Target, a Rhodovulum protein of the polyketide cyclase / dehydrase and lipid transport family: MDRFVIDHAAPVRTVAHELIPASRERVWHTLTDFERWPAWNDTIRGVRQIGPLAHGSVLIWTDAHGLTLIAQIARLEPCACIGWIGQAGEVQAGYLLTLIEKGDATLASVEASVASGLARQLPGLTERALNAALRRGLAALGRESVRRSA

Starting design, a 75-residue minibinder: MDEKLRKLLEKLLIIIEEAGDSKDVKKYQKLADEVLAEAKEYISKQPEPAKKQMKKILEELKQLNFEVLNMWGIK

Structure prediction before any mutation:
């Protein structure tokens, strides 16, 4: 377990899985093509990658209202695993995605941890909301990976 | 925690969960924005030091809403 991405002491931790009918390499490239996320995710205004696809590089997500999330890549094993840690004020989140080859398909998993005052006070509802979002995100990744495979 | 603020937080989290099963994420984003605006209005009327503490929670709501509805909420 990567202790720098997932905070095992966080009040909210959850995991979601999706079997994607696309090769692991195609899923990886779709996932890590961060600046293209807005092309298939129209609620994000932009994502900017500062540095190469490597540990220590920075990802900056911007929404339609100009709110910015700054994250750092904290784990990267090409085609197998990528994790990043985001922080805004007292909110700390980590996301760890793992890709496992299953024949011609890929089992994609995302684990997330969130530490914040909200997460501590309403952990059950926060966990449910986060899990639903992760399932939606994996489904979108799957659809885009398949679309690119055609 | 202040009871009205708690109810607004719970409402937002339920909206986010329901968005996860919906094809119309923009509808749920609008609903979430309305709850955030209501929370901001309510907090603006509170005396210090409660207002300051509630503003911190509002910023956490905004960050969570961004991560859940924008980063992962997709379309």
């Amino acid at each position: 377990m990567d202790r720098f991405v997932i905070d095992h002491a966080a009040p909210v931790r959850t995991v979601a899985h999706e079997l994607i009918p696309a090769s692991r390499e195609r899923v990886w490239h779709t996932l890590t093509d961060f600046e293209r996320w807005p092309a298939w995710n129209d609620t994000i205004r932009g994502v900017r990658q500062i540095g190469p696809l490597a540990h220590g590089s920075v990802l900056i997500w911007t929404d339609a209202h100009g709110l910015t999330l700054i994250a750092q890549i904290a784990r990267l094993e090409p085609c197998a695993c990528i994790g990043w840690i985001g922080q805004a004020g007292e909110v700390q989140a980590g996301y760890l995605l793992t890709l496992i080859e299953k024949g011609d398909a890929t089992l994609a998993s995302v684990e997330a941890s969130v530490a914040s005052g909200l997460a501590r006070q309403l952990p059950g509802l926060t966990e449910r909301a986060l899990n639903a979002a992760l399932r939606r995100g994996l489904a979108a990744l799957g659809r885009e990976s398949v679309r690119r495979s055609a | 925690m202040d009871e009205k603020l708690r109810k607004l937080l719970e409402k937002l989290l339920i909206i986010i969960e329901e968005a996860g099963d919906s094809k119309d994420v923009k509808k749920y984003q609008k609903l979430a924005d309305e709850v955030l605006a209501e929370a901001k209005e309510y907090i603006s009327k509170q005396p210090e030091p409660a207002k300051k503490q509630m503003k911190k929670i509002l910023e956490e709501l905004k960050q969570l809403n961004f991560e859940v509805l924008n980063m992962w909420g997709i379309k």

The site combines a helical stretch of the target, from Gly117 to Ala140, with strands carrying Trp61, Val91 and Tyr95 and a loop around Asp42. The binder meets it mainly through helices 1 and 3 and its tail. All structures and outcomes here are computed predictions, plausible but untested by experiment. Each trial alters the working design, the best one so far.

## Trial 1: Positions 17, 60 and 71

Problem: Binder Glu17 forms a salt bridge with target Arg128, Glu60 hydrogen-bonds to the target backbone at Gly117 and Leu118, and Met71 rests against target Trp61, Leu69 and Tyr95. Does combining p.Glu17Leu, p.Glu60Asp and p.Met71Tyr damage binding?

Solution: It does; predicted binding suffers badly. No reliable bound arrangement emerges, and the blame cannot be assigned to any one substitution.

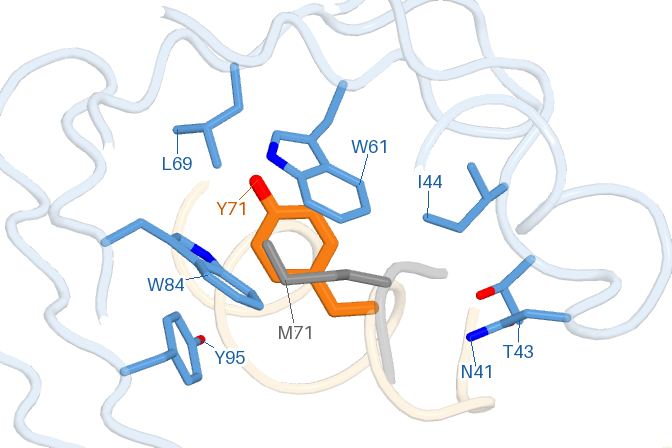
The p.Met71Tyr site, with the old side chain gray, the new one orange, and target residues including Trp61, Leu69 and Tyr95 blue. These views use one predicted model apiece and draw its polar contacts as dashes; the text counts only contacts that most of the models share.

## Trial 2: Positions 14 and 17

Problem: In binder helix 1, Ile14 grazes target Leu125, and Glu17 pairs with target Arg128. Do p.Ile14Phe and p.Glu17Met give better affinity?

Solution: No, predicted affinity is far poorer, and the binder's placement becomes uncertain. The lost salt bridge is a suspect shared with trial 1, though neither trial isolates it.

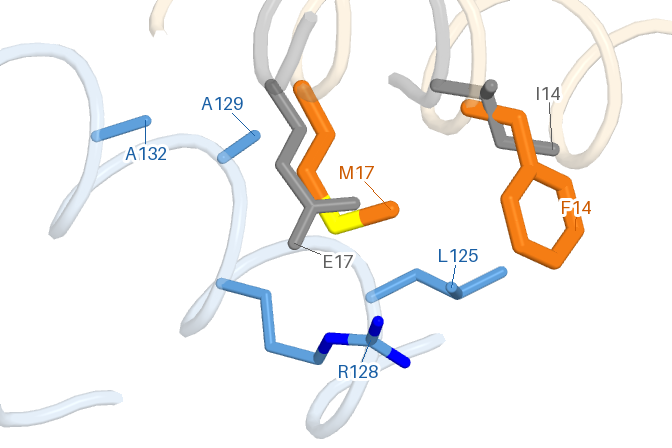
Substitutions p.Ile14Phe and p.Glu17Met with target Leu125, Arg128, Ala129 and Ala132.

## Trial 3: Position 6

Problem: Binder Arg6, in helix 1, lies against target Leu122. Is complex formation favoured or disfavoured by p.Arg6Glu?

Solution: Disfavoured, in the prediction. Glutamate hardly reaches that leucine, binder Leu9 loses target Leu118 and Leu122, and binder Leu13 loses target Thr126. The longer arginine may help seat this helix.

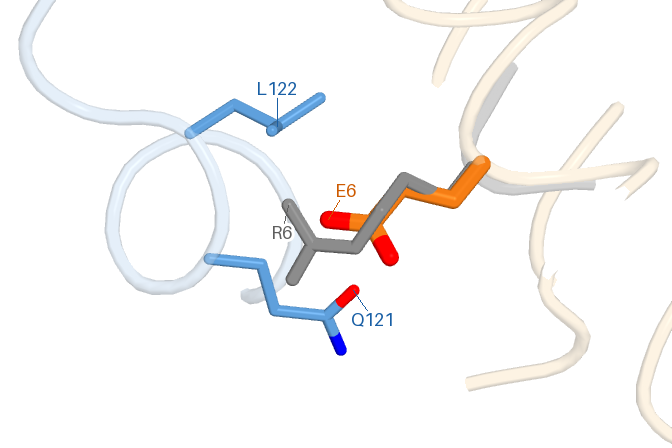
Substitution p.Arg6Glu beside target Gln121 and Leu122.

## Trial 4: Position 68

Problem: Binder Val68, in helix 3, touches target Leu130 and Ala133. How does binding shift, if at all, with p.Val68Met?

Solution: Predicted binding shifts upward, and this becomes the working design. Methionine meets target Thr126, Ala129 and Leu130, suggesting that a longer, flexible hydrophobic chain fits this helical face better. Elsewhere, binder Ile14, Lys26 and Ile57 gain contacts.

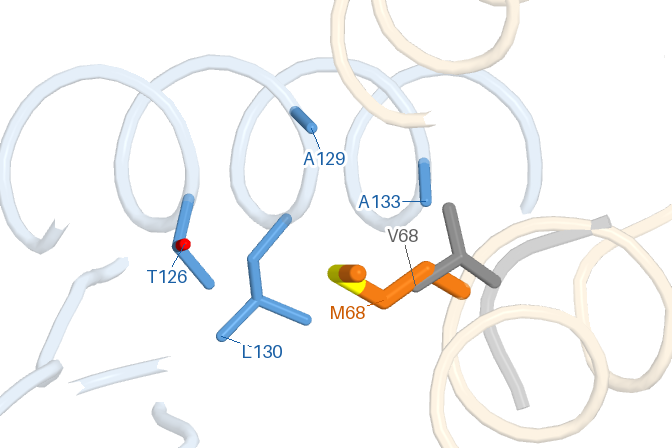
Substitution p.Val68Met among target Thr126, Ala129, Leu130 and Ala133.

## Trial 5: Positions 60 and 67

Problem: In helix 3, binder Glu60 now hydrogen-bonds to target Ser116 as well as the neighbouring backbone, while binder Glu67 bonds to target Tyr95. Would p.Glu60Pro with p.Glu67Arg disrupt binding?

Solution: Yes, modelled binding is severely disrupted, leaving no trustworthy complex. Proline cannot reproduce the carboxylate's bonds and may bend the helix, while arginine reverses a charge. Either could be responsible.

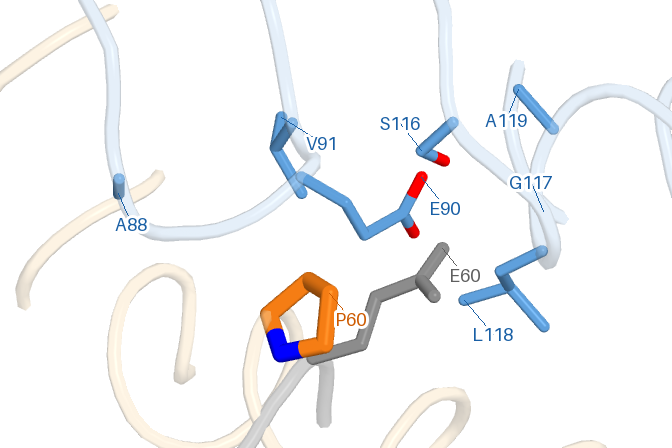
Substitution p.Glu60Pro near target Ser116, Gly117 and Leu118.

## Trial 6: Position 60

Problem: Binder Glu60 holds target Ser116, Gly117 and Leu118 through hydrogen bonds. Is it true that p.Glu60Lys alone would leave binding unaffected?

Solution: No, predicted binding drops steeply, with no dependable placement. Nearby target Glu90 might seem to invite a positive charge, but backbone NH groups need a hydrogen-bond acceptor. Lysine's side chain offers none, which probably matters more.

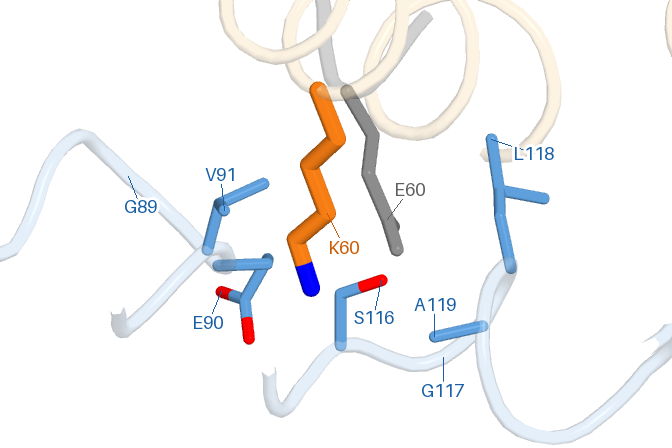
The p.Glu60Lys variant laid onto the earlier design's pose, near target Glu90, Ser116, Gly117 and Leu118.

## Trial 7: Position 19

Problem: Binder Ala19, in helix 1, hydrogen-bonds through its backbone to target Arg136. Does p.Ala19Gln damage binding?

Solution: It does; computed binding suffers greatly. Glutamine only brushes that arginine, and the salt bridge from binder Asp21 to target Arg135 disappears. A small residue may let this end of the helix approach closely.

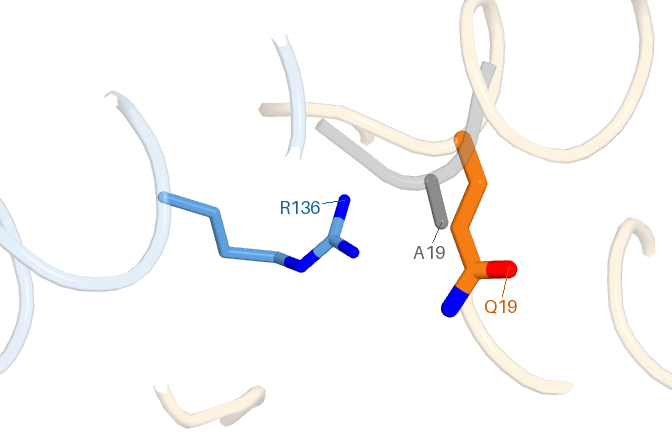
Substitution p.Ala19Gln beside target Arg136.

## Trial 8: Position 75

Problem: The binder's terminal Lys75 bonds to the backbone of target Ala39 and touches target Asp42. Does p.Lys75Val give better affinity than the working design has?

Solution: No, predicted affinity is about equal, so lysine stays. Valine lies against target Trp40, Asn41 and Asp42, perhaps offsetting contacts lost by binder Asp21 and Met71.

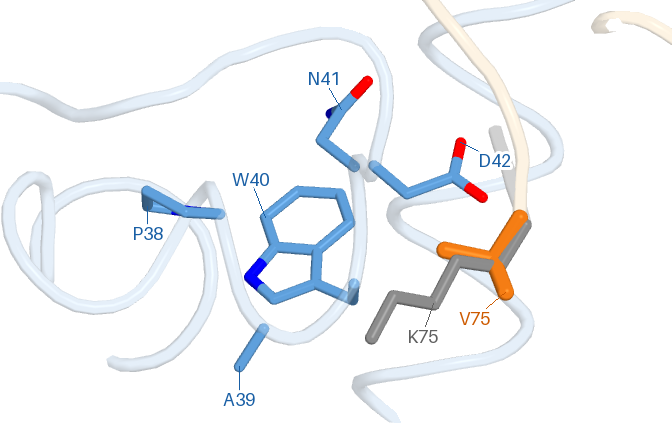
Substitution p.Lys75Val with target Ala39, Trp40, Asn41 and Asp42.

## Trial 9: Positions 57 and 74

Problem: Binder Ile57, in helix 3, touches target Leu118, and Ile74 in the tail touches target Arg136 and Ala140. Is complex formation favoured or disfavoured by p.Ile57Asp with p.Ile74Gly?

Solution: Favoured, as modelled, and both join the working design. Aspartate scarcely meets target Leu118, but the glycine backbone hydrogen-bonds to target Asn41 and Asp42. Glycine's flexibility plausibly lets the tail follow this loop, although the substitutions are not tested separately.

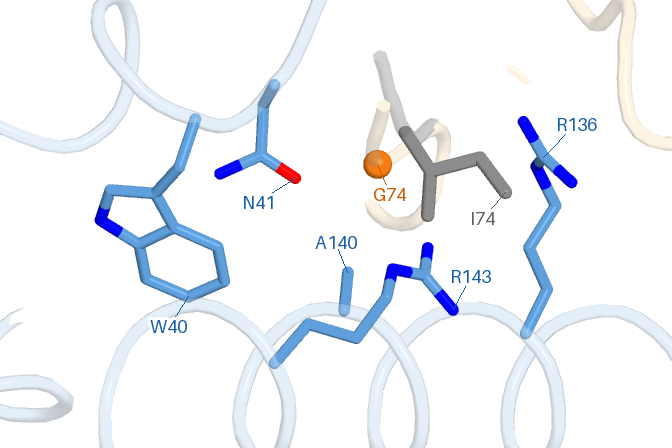
Substitution p.Ile74Gly near target Asn41, Arg136 and Ala140.

## Trial 10: Positions 6 and 74

Problem: Binder Arg6 now hydrogen-bonds to target Gln121, and binder Gly74 to target Asn41 and Asp42. Can you tell how binding shifts, if at all, with p.Arg6Tyr and p.Gly74Thr?

Solution: It is predicted to shift downward. Tyrosine touches target Gln121 and Leu122 without hydrogen bonding, and threonine only skims the loop. Lost bonds at either position could explain the decline.

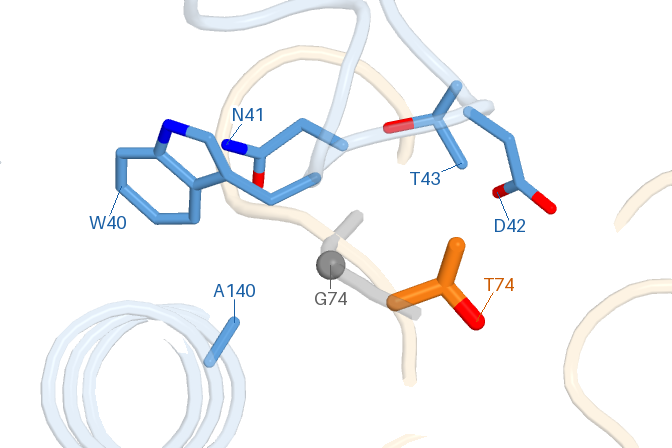
Substitution p.Gly74Thr alongside target Trp40, Asn41, Asp42 and Thr43.

## Trial 11: Positions 13 and 74

Problem: Binder Leu13, in helix 1, nestles among target Leu122, Leu125, Thr126 and Ala129, while binder Gly74 bonds to the target's Asp42 loop. Would p.Leu13Val with p.Gly74Ser disrupt binding?

Solution: Yes, predicted binding is heavily disrupted. Valine retains only target Leu125, and serine trades the loop bonds for a bond to target Arg143. Thinner hydrophobic packing and a repositioned tail may both contribute.

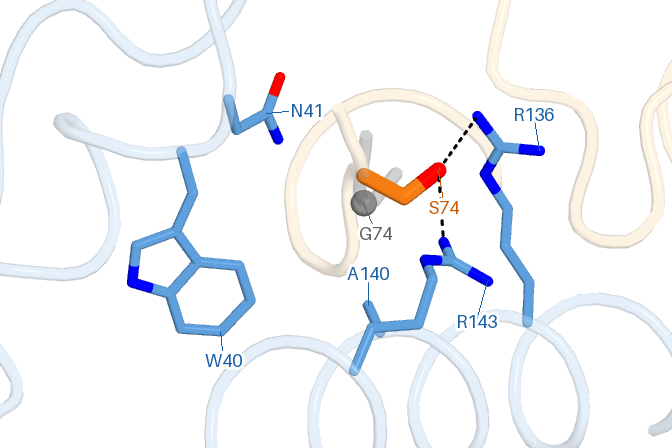
Substitution p.Gly74Ser near target Trp40, Asn41 and Arg143.

## Trial 12: Positions 61, 63 and 75

Problem: In binder helix 3, Leu61 touches target Leu118, and Gln63 touches target Ala88 and Val91. Binder Lys75 contacts target Ala39, Trp40, Asp42 and Arg143. Is it true that p.Leu61Met, p.Gln63Leu and p.Lys75Arg together leave binding unaffected?

Solution: No, predicted binding rises, and all three enter the working design. Leucine adds target Leu67 to a nonpolar patch, arginine forms a salt bridge with target Asp42, and methionine only grazes target Leu118. The new packing and charge pairing are plausible causes, but neither is isolated.

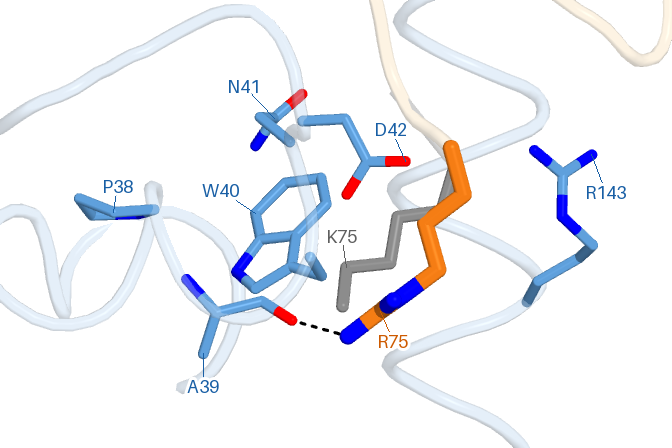
Substitution p.Lys75Arg with target Ala39, Trp40, Asp42 and Arg143.

## Trial 13: Positions 33 and 66

Problem: Binder Asp33, in helix 2, hydrogen-bonds to target His65. Binder Phe66, in helix 3, covers the strands around target Trp61 and Leu67. Do p.Asp33Glu and p.Phe66Trp damage binding?

Solution: They don't; predicted binding is stable, and neither is kept. Glutamate preserves the histidine bond, while tryptophan adds target Ile44 and bonds to the backbone of target Leu67. Losses elsewhere may cancel these gains.

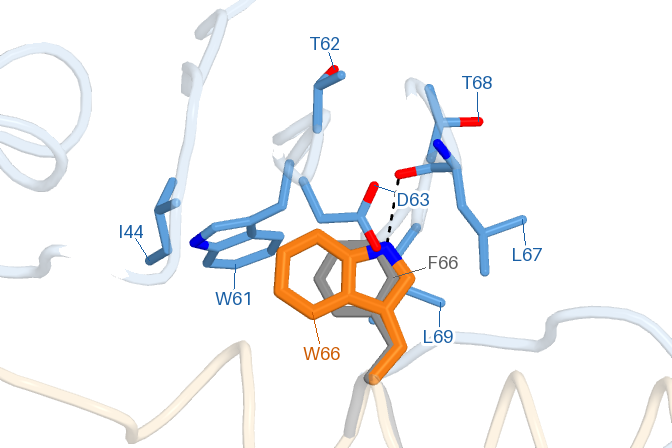
Substitution p.Phe66Trp among target Ile44, Trp61, Leu67 and Leu69.

## Trial 14: Position 10

Problem: Binder Glu10, in helix 1, leans on target Leu122 and Leu125. Does p.Glu10Lys give better affinity?

Solution: No, computed affinity is about equal, and glutamate stays. Lysine touches the same leucines, suggesting that the side chain's carbon stem matters more here than its charge.

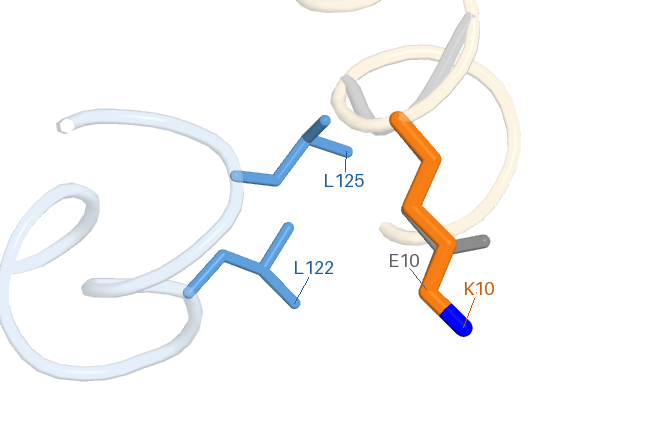
Substitution p.Glu10Lys beside target Leu122 and Leu125.

## Trial 15: Positions 14 and 63

Problem: Binder Ile14 touches target Leu125, and binder Leu63 meets target Leu67, Ala88 and Val91. Is complex formation favoured or disfavoured by p.Ile14Tyr with p.Leu63Met?

Solution: Neither; predicted formation is essentially unaffected, and the working design stands. Both replacements keep the same partners, so these spots seem to accept different hydrophobic shapes.

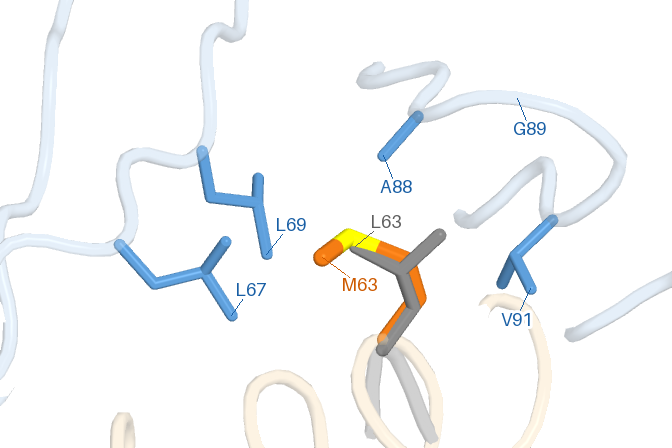
Substitution p.Leu63Met among target Leu67, Ala88 and Val91.

## Trial 16: Positions 64 and 75

Problem: Binder Leu64, in helix 3, touches target Val91, while binder Arg75 pairs with target Asp42 and bonds to target Ala39. How does binding shift, if at all, with p.Leu64Tyr and p.Arg75His?

Solution: Modelled binding shifts downward, so neither is kept. Tyrosine gains hydrogen bonds to target Ser116 and Ala119, but histidine merely touches target Asp42. The lost salt bridge may outweigh those gains, or tyrosine's bulk may unsettle its neighbours.

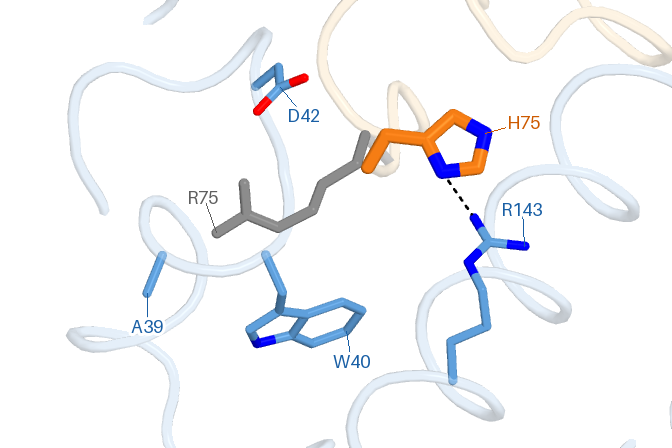
Substitution p.Arg75His near target Ala39, Trp40, Asp42 and Arg143.

## What this target wants

The best design comes from trial 12 and is predicted to bind far better than the start, with a confidently modelled interface. It carries p.Ile57Asp, p.Leu61Met, p.Gln63Leu, p.Val68Met, p.Ile74Gly and p.Lys75Arg.

Final sequence: MDEKLRKLLEKLLIIIEEAGDSKDVKKYQKLADEVLAEAKEYISKQPEPAKKQMKKDLEEMKLLNFEMLNMWGGR

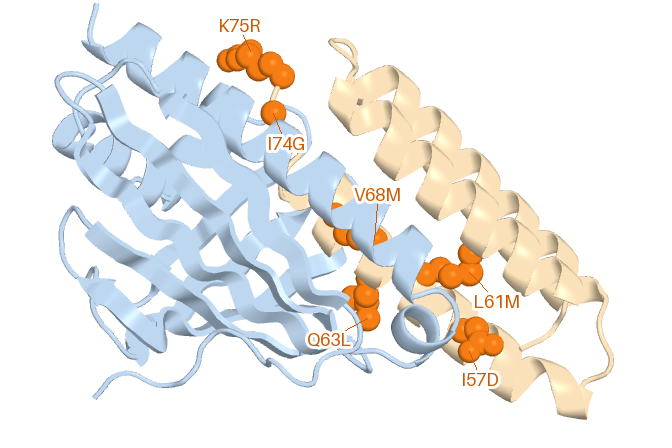
The final complex, with the target pale blue, the binder pale orange, and side chains that differ from the start as orange spheres.

The predictions favour a broad hydrophobic face, with binder Leu9, Leu13 and Met68 against the target's helical stretch, binder Leu63, Phe66 and Met71 against its strands, and binder Trp72 spanning both. Methionine at 68 is the only improvement shown by a lone substitution. Binder positions 10, 14, 33, 63 and 66 tolerate the replacements that preserve their contacts.

Around that face, the predictions favour specific polar anchors on the binder: an acceptor, Glu60, for the target backbone at Gly117 and Leu118, a long Arg6 by target Gln121, and a small Ala19 whose backbone meets target Arg136. Combined substitutions also suggest keeping binder Glu17 opposite target Arg128, and a flexible Gly74 and positive Arg75 in the tail beside target Asp42.

The clearest things to avoid in the binder are lysine at 60, glutamine at 19 and glutamate at 6. Less directly, the predictions also argue against shortening Leu13 or adding a side chain at 74.